Nanobody mutations against 4a-hydroxytetrahydrobiopterin dehydratase

The target was 4a-hydroxytetrahydrobiopterin dehydratase from Pseudomonadota: MSFDMSDELQGWERRDKPPTLYRRFSFERYAQTRAFLDALSVLCDEFKRHPQNISFGTTYVNVTLEPADDKVFASQDETFAARISALAEQGK

The starting nanobody, numbered sequentially along its chain: EVQLVESGGGQVETGGSLRLSCQASGSISSFSALAWFRQRPGKEREFVATIDLRLGLITYGSSVKGRFTISRDNAKSTVYLQMNSLKPEDTAVYYCYAGLGLRESWGQGTQVTVSS

Backbone model:
């Protein structure tokens, strides 16, 4: 059973109309939230790509992704989402 | 280490306005975040407003949204908090914050007192 999206997208909520990936990341202290946001900005520079929405508070960051091309998610989108998830794990 | 010094606090009547300033001893453009926090009497320090300089995001605490505005002047190495429509509940010590990753700098605070 494995034509589903990759395990790298665990924790992301997928919607189809319109196609989006959404994830909320939680942190214990504001400094950790800031460290994640800083790392995310570096990642965005590397990918030349910015999530469609980023919102945050003191202990959370919400990230929304839309497909890079043609309204359909592809492997580059999954790679970007997986890299964002990995940043959150580094702060733990 | 960058030092942050707040000014502009004071006593003001309900409905009034104040503008807080935070002077940094070095360039503020080297940080990833600039923020204001406050500590109300008998409460823990709470988030007021922030600028994320790398992602270009500004966020406000729910109790001040629509009334307070954070801004900065890079040439003067200064962060501002414009506070309008002040309420007695806004009485607090206000702290300036600057951060880069896990490294953070805090000012010593400036008192704002809003009389009814």
């Amino acid at each position: 059973m494995s034509f589903d999206m990759s395990d790298e997208l665990q924790g992301w909520e997928r919607r189809d109309k319109p196609p989006t990936l959404y994830r909320r990341f939680s942190f214990e202290r504001y400094a950790q939230t800031r460290a994640f946001l800083d790392a995310l900005s570096v990642l965005c520079d590397e990918f030349k790509r910015h999530p469609q929405n980023i919102s945050f508070g003191t202990t959370y960051v919400n990230v929304t992704l839309e497909p890079a091309d043609d309204k359909v998610f592809a492997s580059q989108d999954e790679t970007f989402a997986a890299r964002i998830s990995a940043l959150a794990e580094q702060g733990k | 280490e960058v030092q942050l010094v707040e000014s502009g606090g004071g006593q003001v009547e309900t409905g009034g306005s104040l503008r807080l300033s935070c002077q940094a001893s070095g360039s503020i453009s080297s940080f990833s975040a600039l923020a204001w926090f406050r500590q109300r009497p008998g409460k823990e320090r709470e988030f007021v407003a922030t600028i994320d300089l790398r992602l270009g995001l500004i966020t406000y605490g729910s109790s001040v949204k629509g009334r307070f505005t954070i801004s900065r002047d890079n040439a003067k190495s200064t962060v501002y908090l414009q506070m309008n429509s002040l309420k007695p509940e806004d009485t607090a010590v206000y702290y300036c914050y600057a951060g880069l990753g896990l490294r953070e700098s805090w000012g010593q605070g400036t008192q704002v007192t809003v009389s009814s």

All structures and binding effects here are computed estimates, which only experiments could confirm.

1. The first design combined R54K and L55I in CDR2. Binder Arg54 had rested against target Ser41, and Leu55 against target Leu37, Ser41 and Ile54. Computed binding went down, and the nanobody could not be placed reliably. Both mutations preserved chemical character, so side-chain shape may have mattered.

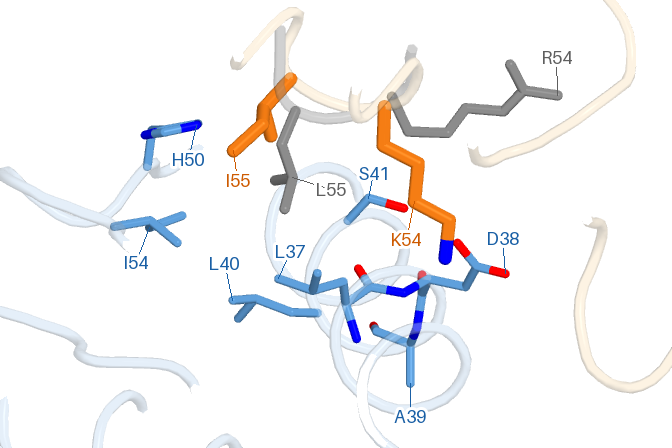
R54K and L55I overlaid on the earlier pose near target Leu37, Ser41 and Ile54, with old side chains gray, new ones orange and target residues blue. These views use one predicted model apiece and draw its polar contacts as dashes; only those that persist from model to model count as bonds in the text.

2. D52F replaced a CDR2 aspartate that formed a salt bridge with target Arg34, touched Phe56 and lay near the like charge of Asp38. The design was predicted to bind more weakly. Its pose was uncertain, leaving no dependable contacts to explain why.

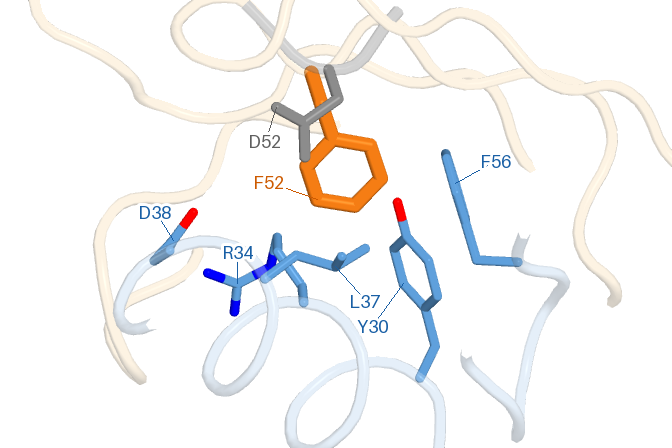
D52F beside target Tyr30, Arg34, Leu37, Asp38 and Phe56.

3. Y97K and G101R put positive charges into CDR3, where Tyr97 had leaned on target Tyr30 and the Gly101 backbone had hydrogen-bonded to target Asp38. The design ranked far lower, without a settled binding mode. Repulsion from target Arg34 or crowding at the glycine could have been responsible.

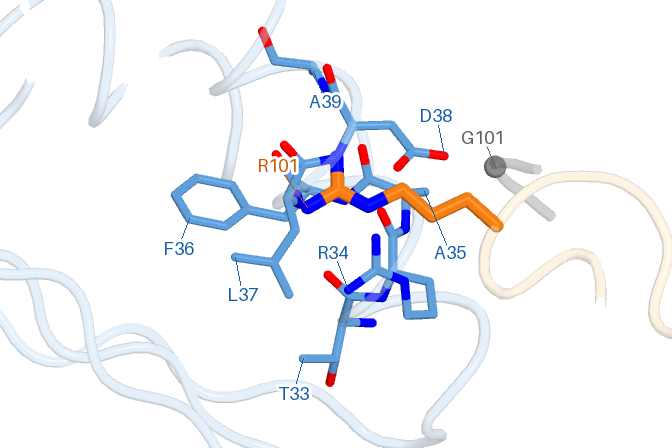
G101R overlaid on the earlier pose near target Arg34, Ala35 and Asp38.

4. D52I again removed the binder aspartate lying between target Arg34 and Asp38. It was predicted to be neutral, and the starting design remained the running best. Ile52 contacted target Leu37 and Phe56, and binder Tyr97 gained a hydrogen bond to target Arg34, while binder Gly101 lost its bond to target Asp38. Gains and losses may have balanced, suggesting that the salt bridge was replaceable.

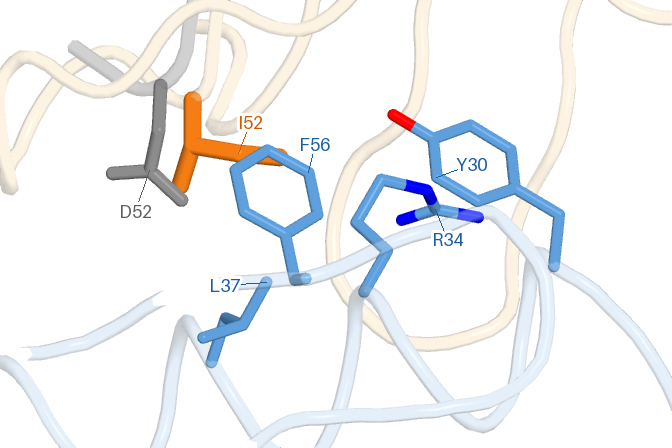
D52I among target Tyr30, Arg34, Leu37 and Phe56.

5. S32Y enlarged a CDR1 serine that hydrogen-bonded to target Asp38 and, through its backbone, to Arg34. The design was a far poorer predicted binder, with no reliable pose. A large ring probably did not fit where the small serine had approached the target helix.

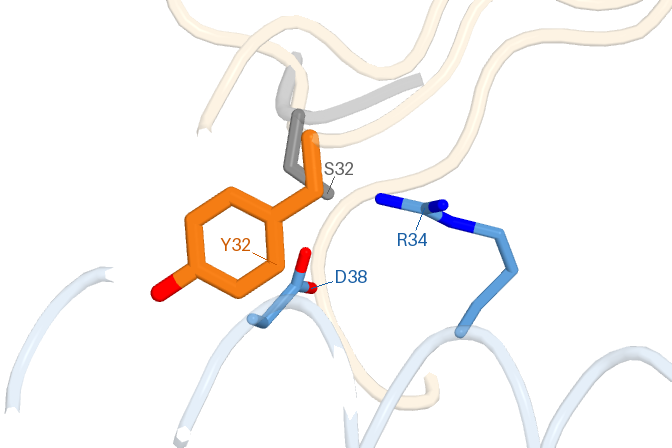
S32Y overlaid on the earlier pose beside target Arg34 and Asp38.

6. Y97Q exchanged the CDR3 ring lying against target Tyr30 for an amide. Computed binding went up sharply, and this became the running best. Gln97 only grazed target Tyr30 and Arg34, and binder Asp52 lost contact with target Phe56, so the contacts did not explain the gain. Possibly the slimmer, uncharged side chain relieved crowding.

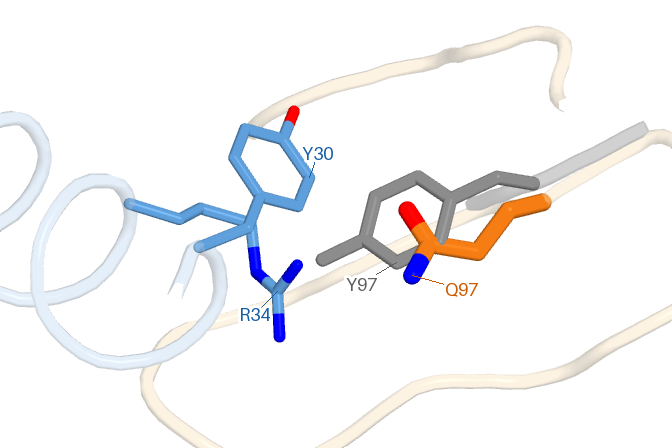
Y97Q beside target Tyr30 and Arg34.

7. D52F and T59H were made together in CDR2. In the running best, Asp52 sat near the like-charged target Asp38, while Thr59 touched target Phe56 and hydrogen-bonded to its backbone. The design was predicted to bind more tightly, and both mutations were carried forward. Phe52 nestled against target Tyr30, Arg34, Leu37 and Phe56, plausibly trading repulsion for hydrophobic burial. His59 kept the backbone bond and also reached target Gly57. Since D52F alone had ranked lower in design 2, any benefit from it apparently depended on Gln97, His59 or both.

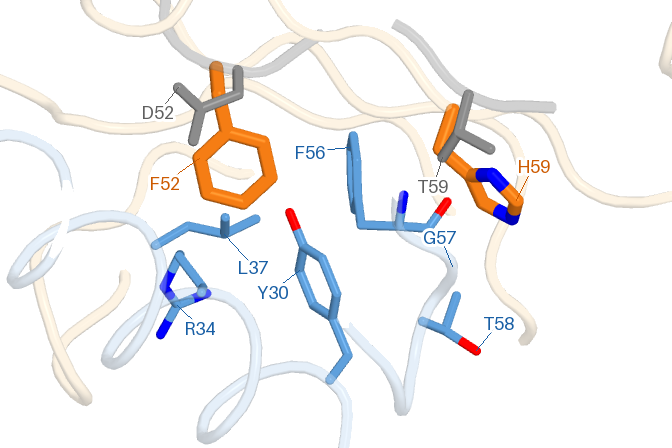
D52F and T59H with target Tyr30, Arg34, Leu37, Phe56 and Gly57.

8. G99A and L100W added bulk to CDR3, where Gly99 had brushed target Arg34, and Leu100 both Arg34 and Asp38. The pair was predicted to be deleterious. Ala99 pressed on target Arg34, but Trp100 merely skimmed Asp38. Binder Gln97 lost a hydrogen bond to target Arg34, and binder Thr50 and Phe52 stopped packing against target Tyr30, suggesting that the bulk had disturbed its neighbours.

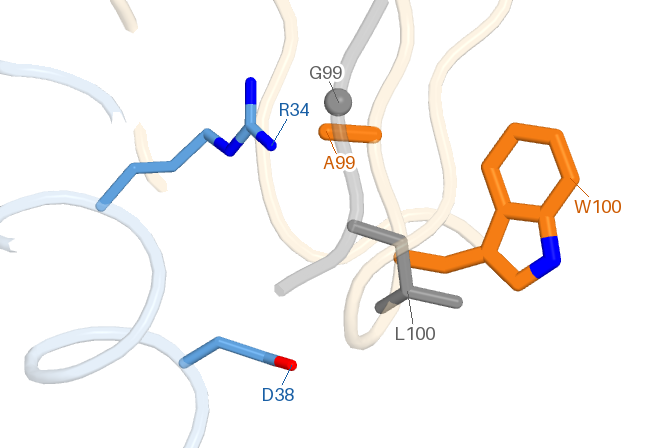
G99A and L100W near target Arg34 and Asp38.

9. The next design paired F52Y with G101N. Binder Phe52 had contacted target Tyr30, Arg34, Leu37 and Phe56, and the Gly101 backbone had bonded to target Arg34 and Asp38. Computed binding fell steeply. Asn101 kept those bonds, but Tyr52 lacked the contact with target Tyr30, and binder Gln97 again lost its bond to target Arg34. A poorly accommodated hydroxyl or a strained loop might have explained the drop.

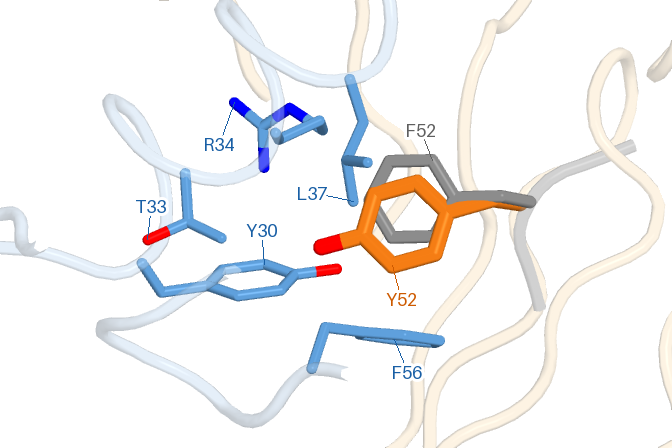
F52Y among target Tyr30, Thr33, Arg34, Leu37 and Phe56.

10. L55F and G101P changed the binder leucine resting on target Leu37 and Ser41, and the glycine bonded to target Arg34 and Asp38. The design ranked far lower and had no trustworthy pose. Proline restricts the backbone and lacks an amide hydrogen, which could have broken that bonding, though the larger ring at 55 may also have clashed.

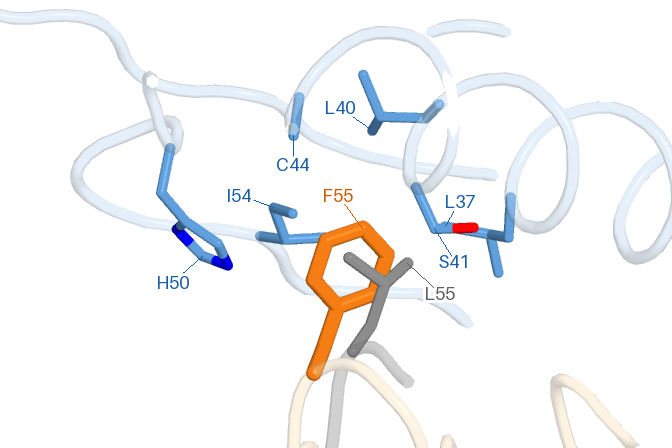
L55F near target Leu37, Leu40, Ser41, His50 and Ile54.

11. Q97Y and G99Y placed tyrosines in CDR3, where Gln97 had hydrogen-bonded to target Arg34 and Gly99 had lightly touched it. The design was predicted to bind much more weakly, and its placement was uncertain. This agreed with design 6 in disfavouring Tyr97, although Tyr99 may have added crowding of its own.

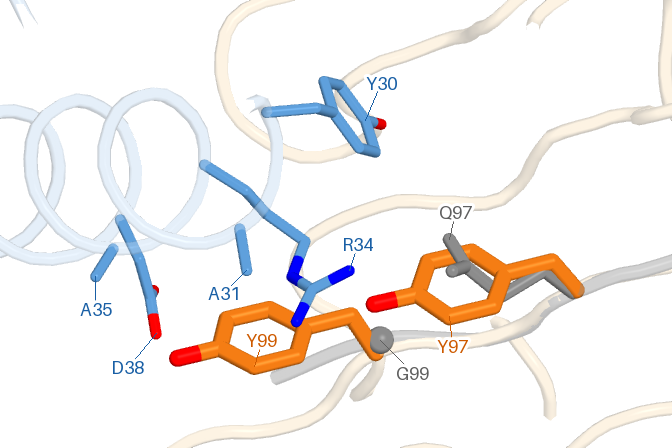
Q97Y and G99Y overlaid on the earlier pose near target Tyr30, Ala31 and Arg34.

12. T50L and F52G altered CDR2. Thr50 had hydrogen-bonded to target Tyr30 and lain against it and Phe56, while Phe52 covered both rings plus target Arg34 and Leu37. Computed binding dropped a long way, and no clear pose emerged. Losing the threonine hydroxyl and the phenylalanine ring together probably left this patch poorly matched.

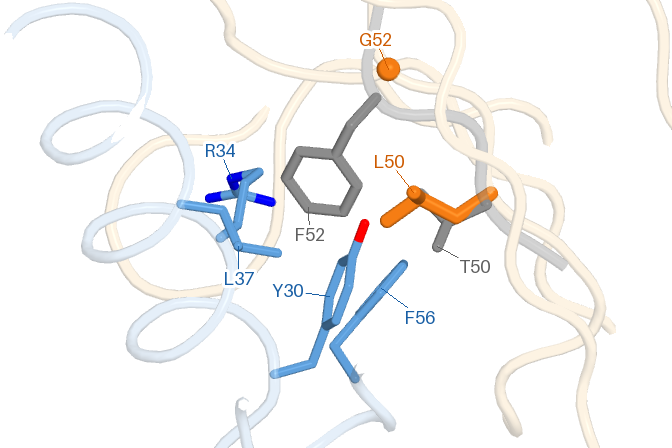
T50L and F52G overlaid on the earlier pose near target Tyr30, Arg34, Leu37 and Phe56.

13. L55N and H59F swapped polarity at two CDR2 positions. Leu55 had touched target Leu37 and Ser41, and His59 had lain along target Phe56 and Gly57, bonding to the Phe56 backbone. The pair was predicted to be strongly deleterious, with the pose unresolved. Asparagine may have suited the leucine contact poorly, and a phenylalanine side chain could offer the target strand no hydrogen bond.

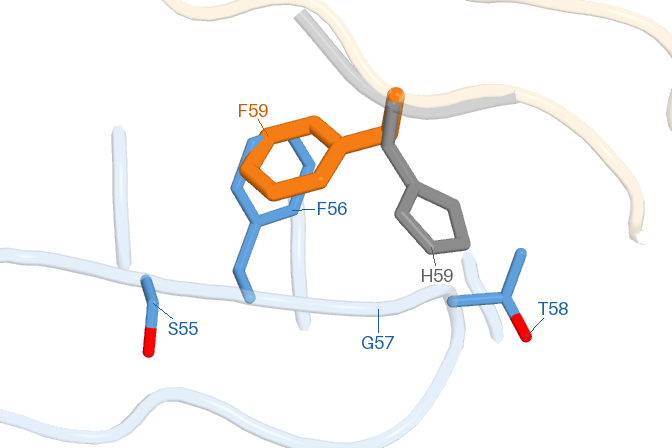
H59F overlaid on the earlier pose beside target Phe56, Gly57 and Thr58.

14. L55G removed the binder side chain lying on target Leu37 and Ser41, while R103K changed a CDR3 residue whose backbone bonded to target Arg34. The design was a much poorer predicted binder. Lys103 kept that bond, but Gly55 made no lasting contact, and binder Phe52 and Leu57 came away from target Tyr30 and Ile54, respectively. The missing leucine seemed the likelier cause, though it was not tested alone.

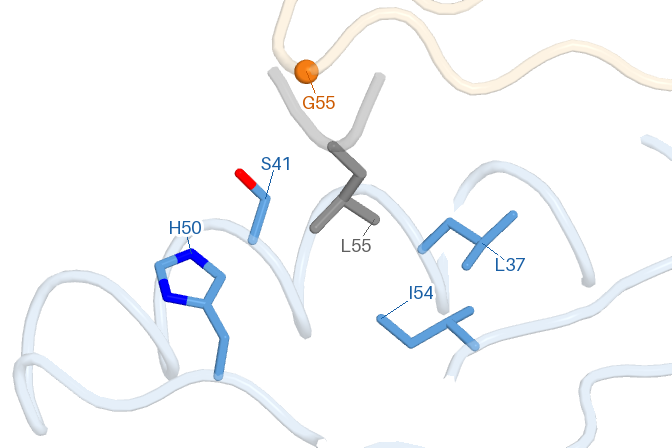
L55G near target Leu37, Ser41, His50 and Ile54.

15. L55V and G101S were modest changes to the binder leucine on target Leu37 and Ser41 and the glycine bonded to target Arg34 and Asp38. The design ranked far lower, and its orientation could not be established. Valine may have been too short, or serine may have disfavoured a backbone shape open to glycine.

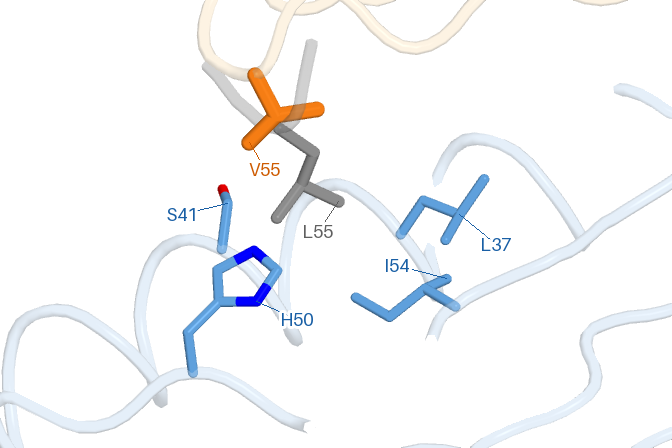
L55V overlaid on the earlier pose near target Leu37, Ser41 and Ile54.

16. R54Q and L55H came next. Binder Arg54 had only grazed target Asp38 and Ser41, whereas Leu55 sat against target Leu37 and Ser41. Computed binding went down markedly, again without a dependable pose. The design gave up a positive charge near an acidic helix face and a hydrophobic contact, and either could have mattered.

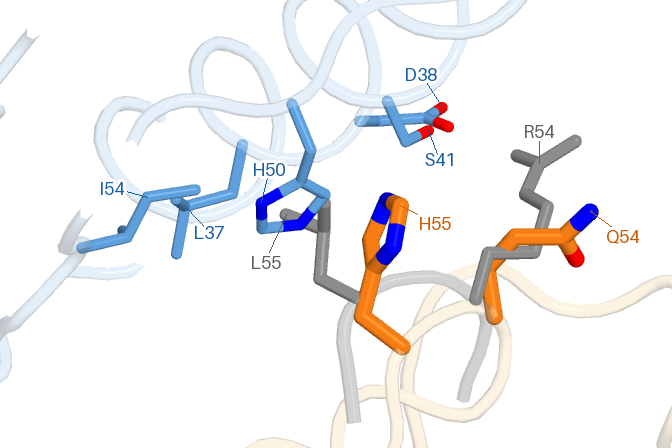
R54Q and L55H overlaid on the earlier pose near target Leu37, Asp38 and Ser41.

17. S32F and R103W introduced aromatic rings where binder Ser32 had touched target Asp38 and the Arg103 backbone had bonded to target Arg34. The design was predicted to bind far more weakly, and no convincing arrangement was found. As in design 5, a ring at 32 may have been too large, although Trp103 could have contributed.

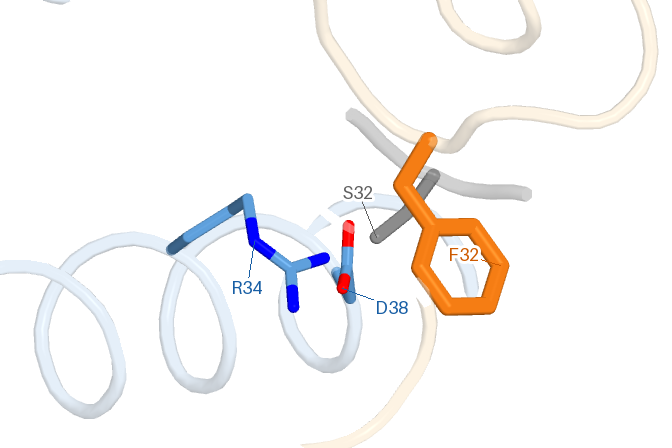
S32F beside target Arg34 and Asp38.

18. A33G trimmed a CDR1 residue resting on target Arg34, and L100R replaced a CDR3 leucine at the fringe of target Arg34 and Asp38. The design ranked higher and became the running best. The Gly33 backbone bonded to target Asp38, and binder Phe31 now met target Ser41 and Val42, while Arg100 only brushed target Arg34. Binder Gly101 lost its bond to target Asp38, Gln97 its bond to target Arg34, and Phe52 its contact with target Tyr30. Removing the methyl may have let CDR1 settle closer, but neither mutation was isolated.

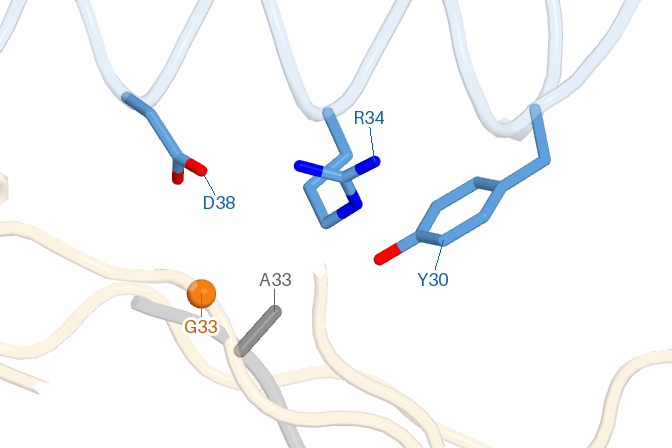
A33G near target Tyr30, Arg34 and Asp38.

19. F31N and H59N replaced rings with amides. Binder Phe31 had covered target Ser41, Val42 and Asp45, with a backbone bond to Ser41, and His59 had lain along target Phe56 and Gly57. Computed binding was about unchanged, so the running best stood. Asn31 hydrogen-bonded to target Ser41 and Asp45, while Asn59 kept the bond to the target Phe56 backbone but no longer reached Gly57. Polar bonds may have offset the lost packing.

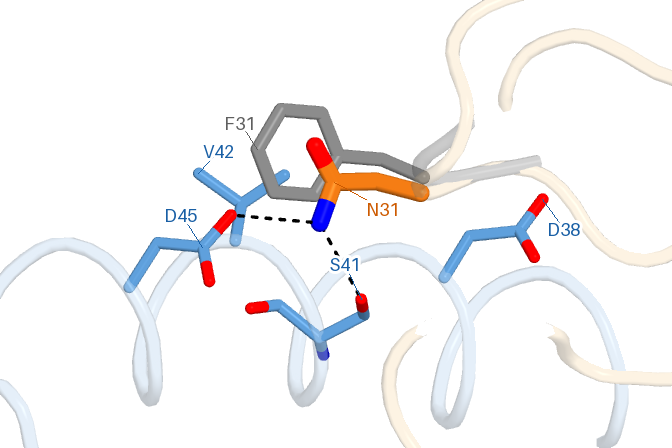
F31N beside target Asp38, Ser41, Val42 and Asp45.

Design 18 was the best overall, carrying A33G, D52F, T59H, Y97Q and L100R. It ranked far above the start and had a confidently predicted interface: EVQLVESGGGQVETGGSLRLSCQASGSISSFSGLAWFRQRPGKEREFVATIFLRLGLIHYGSSVKGRFTISRDNAKSTVYLQMNSLKPEDTAVYYCQAGRGLRESWGQGTQVTVSS

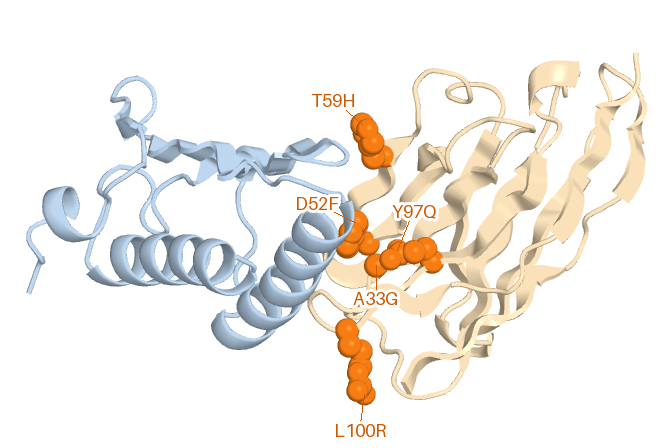
The final complex, with the target pale blue, the binder pale orange and side chains that differ from the start as orange spheres.

The predictions favoured a hydrophobic CDR2 surface, with binder Phe52, Leu55 and Leu57 covering target Leu37, Leu40, Ile54 and Phe56. Phe52 was favoured only in the company of Gln97 and His59. Binder Thr50 hydrogen-bonded to target Tyr30, which framework Phe37 and Phe47 also contacted. Position 59 seemed to suit a polar side chain able to bond to the target Phe56 backbone, and binder Arg54 ended in a salt bridge with target Asp45.

Around target Arg34 and Asp38, the predictions favoured small residues and accessible backbone: serine at binder position 32 and glycine at 33, 99 and 101. Glutamine in place of tyrosine at 97 gave the clearest single predicted gain, while position 31 appeared to accept either a ring or an amide.

The predictions argued against rings at binder position 32, extra bulk at 97 and 99, and replacing Leu55 or Gly101. Every design that changed Leu55 or Gly101 ranked lower, but each carried a second mutation, so the individual costs remained uncertain.